The target is a DUF5376 domain-containing protein from Pasteurellaceae.

Target sequence: MIVEFGYYDSSGKLAPRCVAKDSSDNARRAIATYILTLNDIDIVRLVLDDLKNSELTWKYIGTEAFDAFIDHNRVKLGFDLLDKCDEIDDESDHTEYLIPRKKLTYLLERWLAFIQKPIPDPDYVEIIDSEEAYK

Starting minibinder sequence: QRRRRRYLRRILRRRSNPRYRRIRRRFRRNYLRILSSGPDDDEFPEQVAEALKIFRAAADDLDDDDQ

Every structure and binding outcome here is a computed prediction, and none has been measured.

## Variant 1: R25→N

Q: Binder R25, in helix 2, forms a salt bridge with target D89 and rests against E91. Does R25→N leave binding intact?

A: No, it impairs predicted binding. Asparagine hydrogen-bonds to target E91, but the salt bridge disappears. This acidic patch probably prefers a long, positive side chain, and R25 stays.

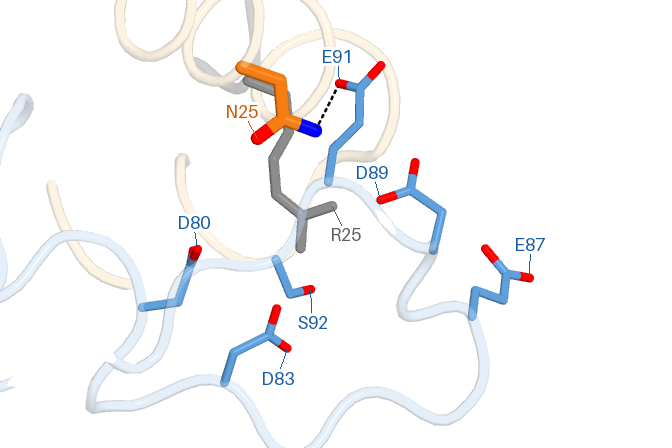
R25→N near target D89 and E91, with the old side chain gray, the new one orange and target residues blue. Each close-up shows one of several predicted models, with close polar atoms joined by dashes; the description keeps to bonds found in a majority of the models.

## Variant 2: I11→S

Q: Binder I11, in helix 1, lies against target T63 and E64. Which binds more tightly, the I11→S variant or the starting design?

A: The starting design, by prediction. Serine only grazes target T63, and binder R14 loses its salt bridge to target E64. The site seems to need nonpolar bulk, so I11 stays.

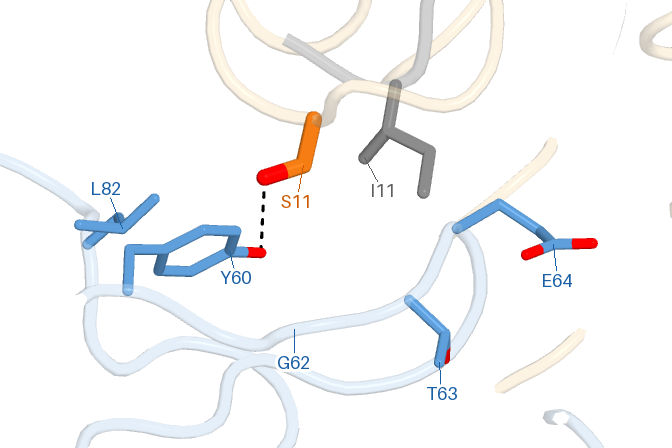
I11→S beside target T63 and E64.

## Variant 3: R4→K, Y20→E, V48→P

Q: Binder R4 grazes target I43, Y20 hydrogen-bonds to the target's E64 backbone, and V48 brushes target T33 and L36. Together, are R4→K, Y20→E and V48→P affinity-enhancing, affinity-reducing or neutral?

A: Strongly affinity-reducing in the prediction, and they are dropped. The binder cannot be placed reliably, so contacts offer no explanation. Proline may disrupt helix 3, or glutamate may repel target E64.

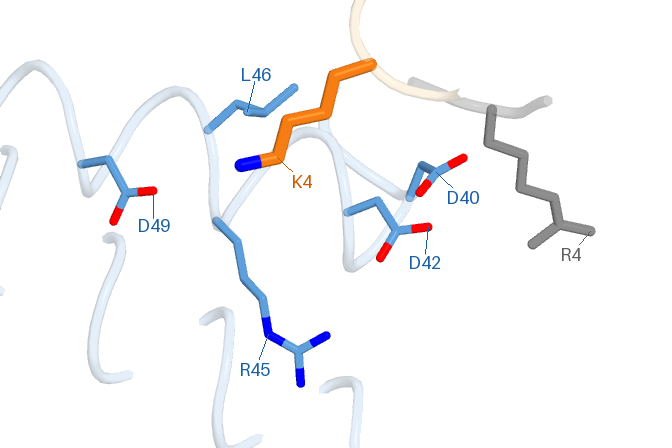
R4→K near target D42, L46 and D49, with the variant laid onto the earlier design's pose.

## Variant 4: P45→F

Q: Binder P45, in helix 3, touches target V19. Where does the P45→F variant stand relative to the best design so far?

A: Far ahead in predicted binding, and the change is carried forward. Phenylalanine reaches target Y8, R17 and L36 as well as V19. The ring probably covers surface that proline leaves open, and removing proline may also help the helix.

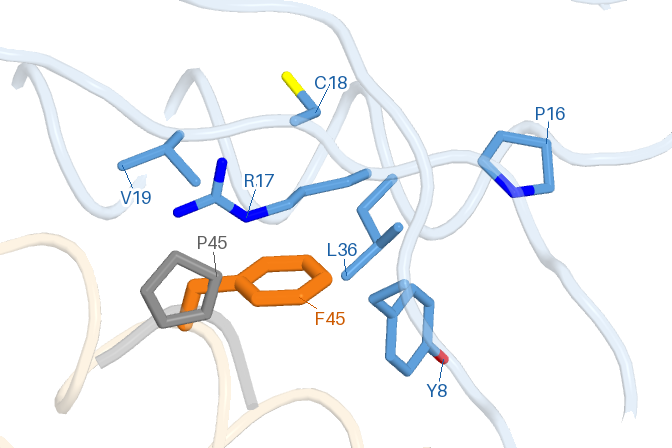
P45→F among target Y8, R17, V19 and L36.

## Variant 5: R3→K

Q: Binder R3, in helix 1, only skims target L46. Does R3→K improve binding?

A: No, predicted binding is neither better nor worse, and R3 stays. Lysine forms a salt bridge with target D42, but a new contact need not bring a net gain.

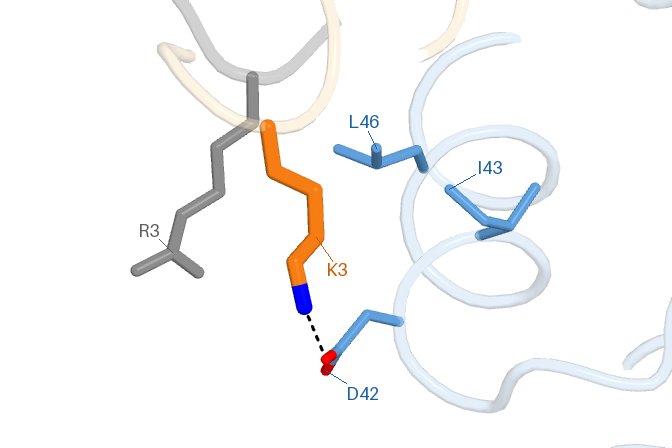
R3→K near target D42, I43 and L46.

## Variant 6: Y20→A, F27→Y, F44→I

Q: Binder Y20 hydrogen-bonds to the target's E64 backbone, F27 sits against target A65 and F79, and F44 leans on target R29. Would Y20→A, F27→Y and F44→I make binding weaker or stronger?

A: Much weaker, the prediction says, and none is kept. Alanine makes no lasting contact, while tyrosine and isoleucine retain the old partners. Binder R24 and Y31 also each lose a bond to the target's backbone. These losses may contribute, but no single change can be blamed.

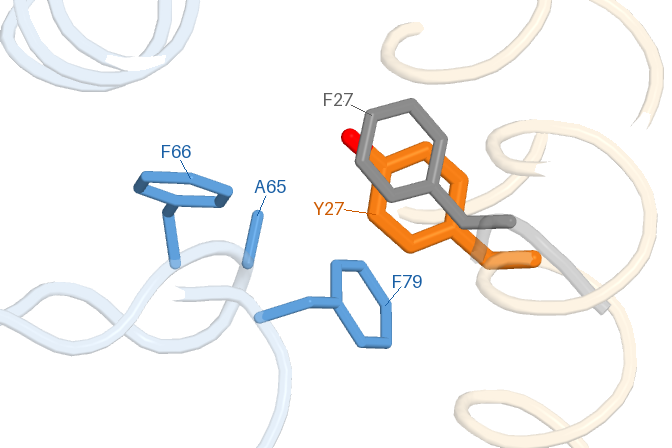
F27→Y beside target A65, F66 and F79.

## Variant 7: I11→V, F27→L, F45→N

Q: Binder I11 now touches target Y60 and T63, F27 meets target A65 and F79, and F45 covers target Y8, R17, V19 and L36. Do I11→V, F27→L and F45→N leave binding intact?

A: Yes, predicted binding is essentially untouched, though the changes are not adopted. Valine meets target T63 and E64, and leucine keeps both partners. Asparagine touches target V19 and hydrogen-bonds to the C18 backbone, perhaps offsetting the lost ring. In this combination, position 45 need not be aromatic.

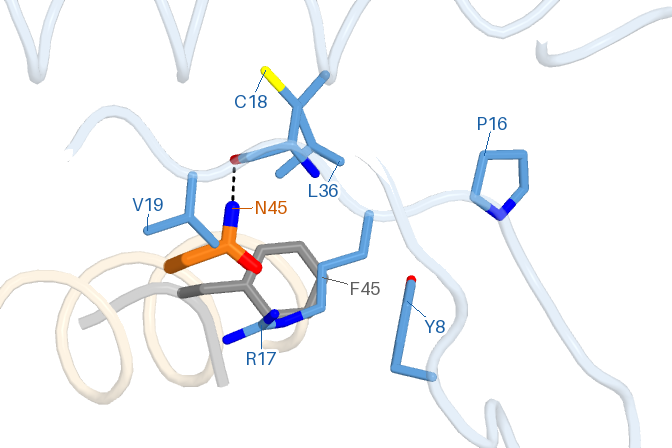
F45→N near target Y8, C18 and V19.

## Variant 8: R4→L, R24→Q, R28→K

Q: Binder R4 touches target L46 and pairs with D49 and D50. Binder R24 bonds to the target backbone at E64, A65 and F79 and pairs with D67 and D80, while binder R28 engages target F79, D80 and E91. Which binds more tightly, the best design so far or the variant with R4→L, R24→Q and R28→K?

A: The best design so far is predicted to, and it stays. Leucine keeps only target L46, lysine preserves most contacts, and glutamine retains just the bond to target E64. Losing the R24 network is a plausible cause, though it is not isolated.

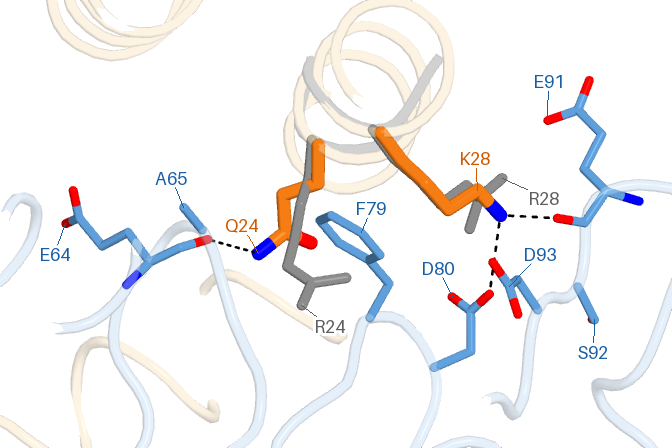
R28→K and R24→Q near target E64, F79, D80 and E91.

## Variant 9: Y31→F

Q: Binder Y31, in helix 2, hydrogen-bonds to the target's A30 backbone and nestles against T33, F66 and F79. Is Y31→F affinity-enhancing, affinity-reducing or neutral?

A: Neutral for predicted affinity, so the best design is unchanged. Phenylalanine touches all four target residues without the hydrogen bond, suggesting that the ring matters more than the hydroxyl.

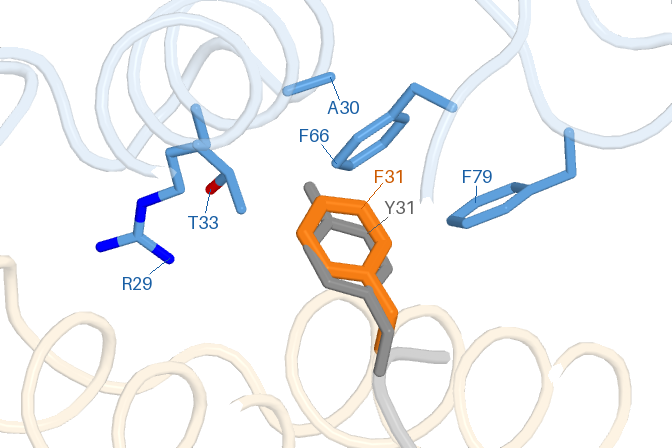
Y31→F among target A30, T33, F66 and F79.

## Variant 10: R4→L, R28→K, Y31→F

Q: Binder R4 contacts target L46, D49 and D50, R28 contacts target F79, D80 and E91, and Y31 sits by target A30, T33, F66 and F79. Where does combining R4→L, R28→K and Y31→F put the design?

A: Ahead of the best design so far in predicted binding, and all three are carried forward. Leucine keeps target L46, lysine keeps its bridge to target D80, and phenylalanine occupies the same site. Binder R25 gains bonds to target E91 and S92, which may help. No change earns the credit alone, but the result strengthens the suspicion that R24→Q hurts variant 8.

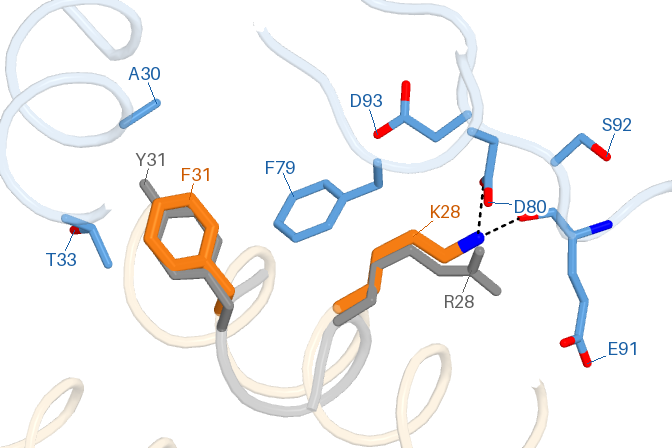
R28→K and Y31→F near target T33, F79, D80 and E91.

## Variant 11: R14→M, R24→M, R25→A

Q: Binder R14 pairs with target E64, R24 with target D67 and D80, and R25 with target D83, D89 and E91. Do R14→M, R24→M and R25→A represent an improvement?

A: No, a large predicted regression, and the arginines stay. Binder M14 and A25 hold no steady contacts, and M24 merely brushes target E64, without arginine's bonds to the target backbone. Removing three positive charges from beside an acidic surface probably explains the loss.

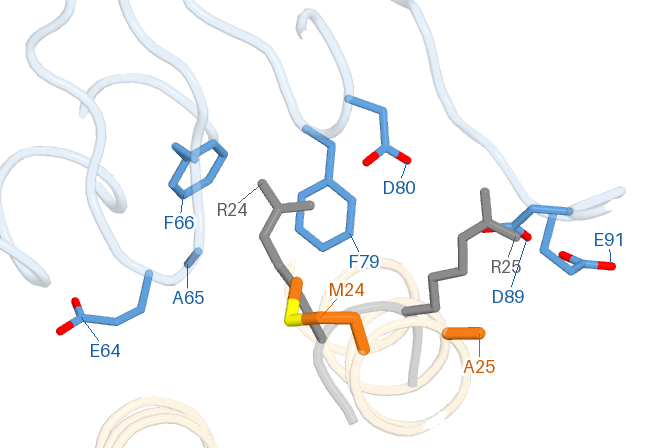
R24→M and R25→A near target E64, D80, D89 and E91.

## Variant 12: R3→K

Q: Binder R3 now forms salt bridges with target D40 and D42. In this setting, would the R3→K variant bind more weakly or more strongly?

A: Probably neither, as the predictions are roughly equal, and R3 stays. Lysine keeps both bridges and also touches target I43. Either positive side chain seems to serve.

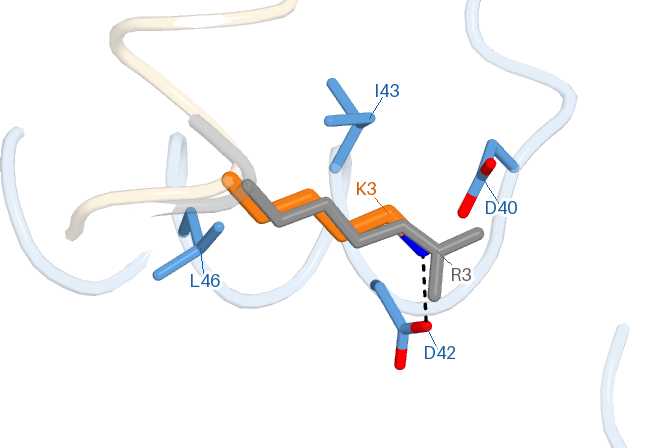
R3→K beside target D40, D42 and I43.

## Variant 13: E46→L

Q: Binder E46, in helix 3, has no lasting contact with the target. Does E46→L leave binding intact?

A: Yes, predicted binding is essentially unchanged, and E46 is retained. Leucine finds no partner either, which probably explains why losing the charge matters so little.

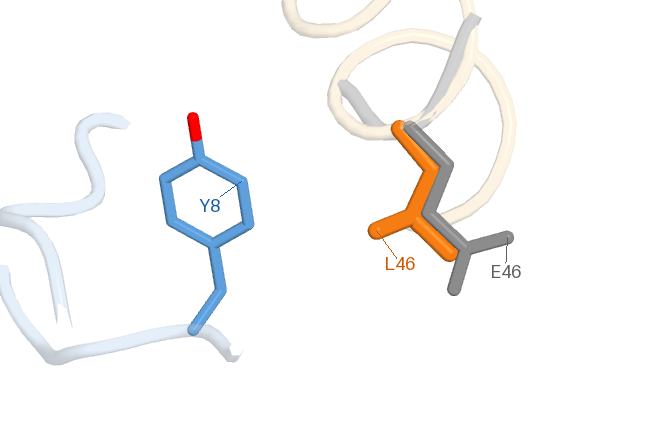
E46→L with target Y8.

## Variant 14: L8→H, D40→S, V48→A

Q: Binder L8, in helix 1, skims target K59, Y60 and G62. The binder's loop residue D40 grazes target R29, and its V48 rests on target T33. Which binds more tightly, the best design so far or the variant with L8→H, D40→S and V48→A?

A: The variant, by prediction, and all three changes are carried forward. Histidine lies against target Y60 and I61 and hydrogen-bonds to the G62 backbone. Serine's backbone bonds to target R29, while alanine scarcely reaches target T33. The new hydrogen bonds may outweigh the lost packing, but the contributions cannot be separated.

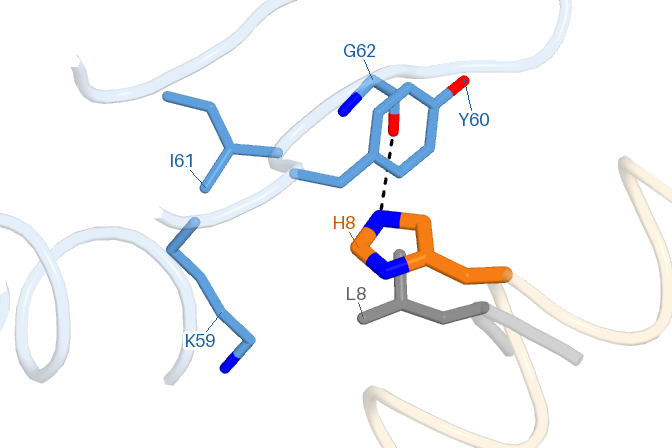
L8→H beside target Y60, I61 and G62.

## Variant 15: L12→R

Q: Binder L12, in helix 1, touches target C85. Is L12→R affinity-enhancing, affinity-reducing or neutral?

A: Neutral, as modelled, and L12 stays. Arginine makes no steady contact, so the packing against target C85 appears to contribute little.

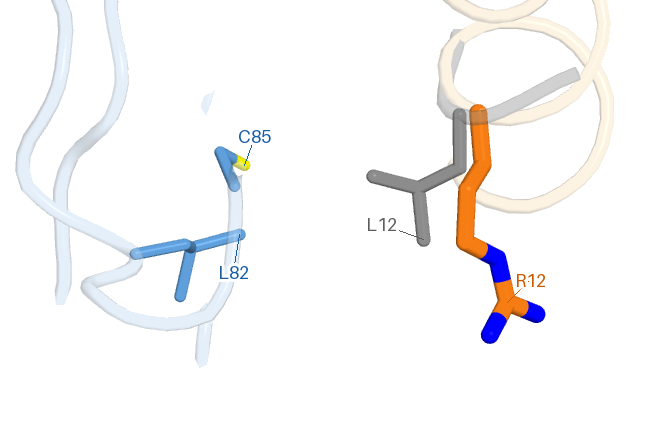
L12→R near target L82 and C85.

## Variant 16: F31→G

Q: Binder F31 sits among target A30, T33, F66 and F79. Where does the F31→G variant stand relative to the best design so far?

A: Far behind in predicted binding, so F31 stays. Glycine only grazes target F79, and binder F27 loses touch with target F66. Removing the ring probably leaves this largely nonpolar site unfilled, and glycine may also loosen helix 2.

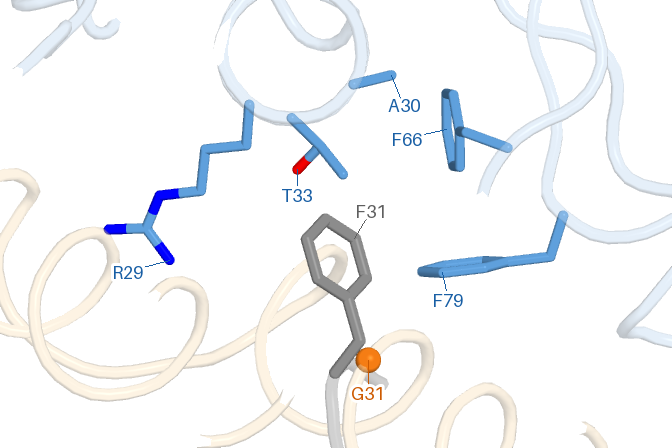
F31→G among target A30, T33, F66 and F79.

## What this target wants from a binder

The best design overall is variant 14, predicted to bind far better than the start. It carries R4→L, L8→H, R28→K, Y31→F, D40→S, P45→F and V48→A.

Final sequence: QRRLRRYHRRILRRRSNPRYRRIRRRFKRNFLRILSSGPSDDEFFEQAAEALKIFRAAADDLDDDDQ

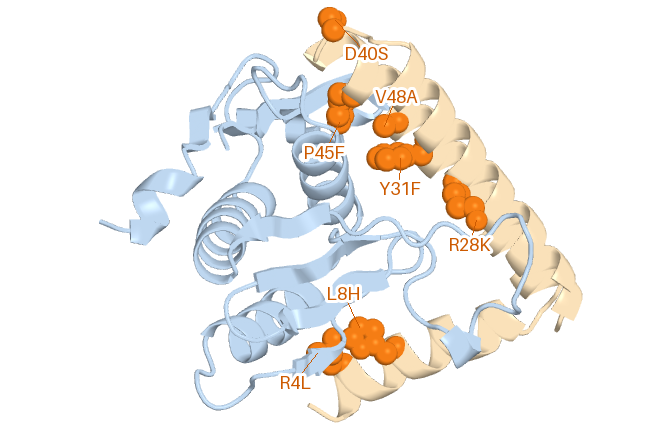
The final complex, with the target pale blue, the binder pale orange and side chains that differ from the start as orange spheres.

The predictions favor an aromatic ring at binder position 31, against target A30, T33, F66 and F79. At position 45, facing target Y8, R17, V19 and L36, they strongly favor phenylalanine over proline, although asparagine is tolerated in one combination. Positions 11 and 27 suit nonpolar side chains, with valine and leucine accepted in that same combination.

They also favor positive charge along binder helix 2, facing target D80, D89 and E91: arginine at 24, which also bonds to the target backbone, arginine at 25, and lysine or arginine at 28. Binder L4, H8, S40 and A48 are supported only as parts of groups, while positions 3, 12 and 46 are indifferent to the changes tried.

The predictions argue against glycine at 31, serine at 11 and neutralizing the arginines at 24 and 25. More tentatively, they discourage proline at 48 and replacing Y20, both tried only alongside other changes.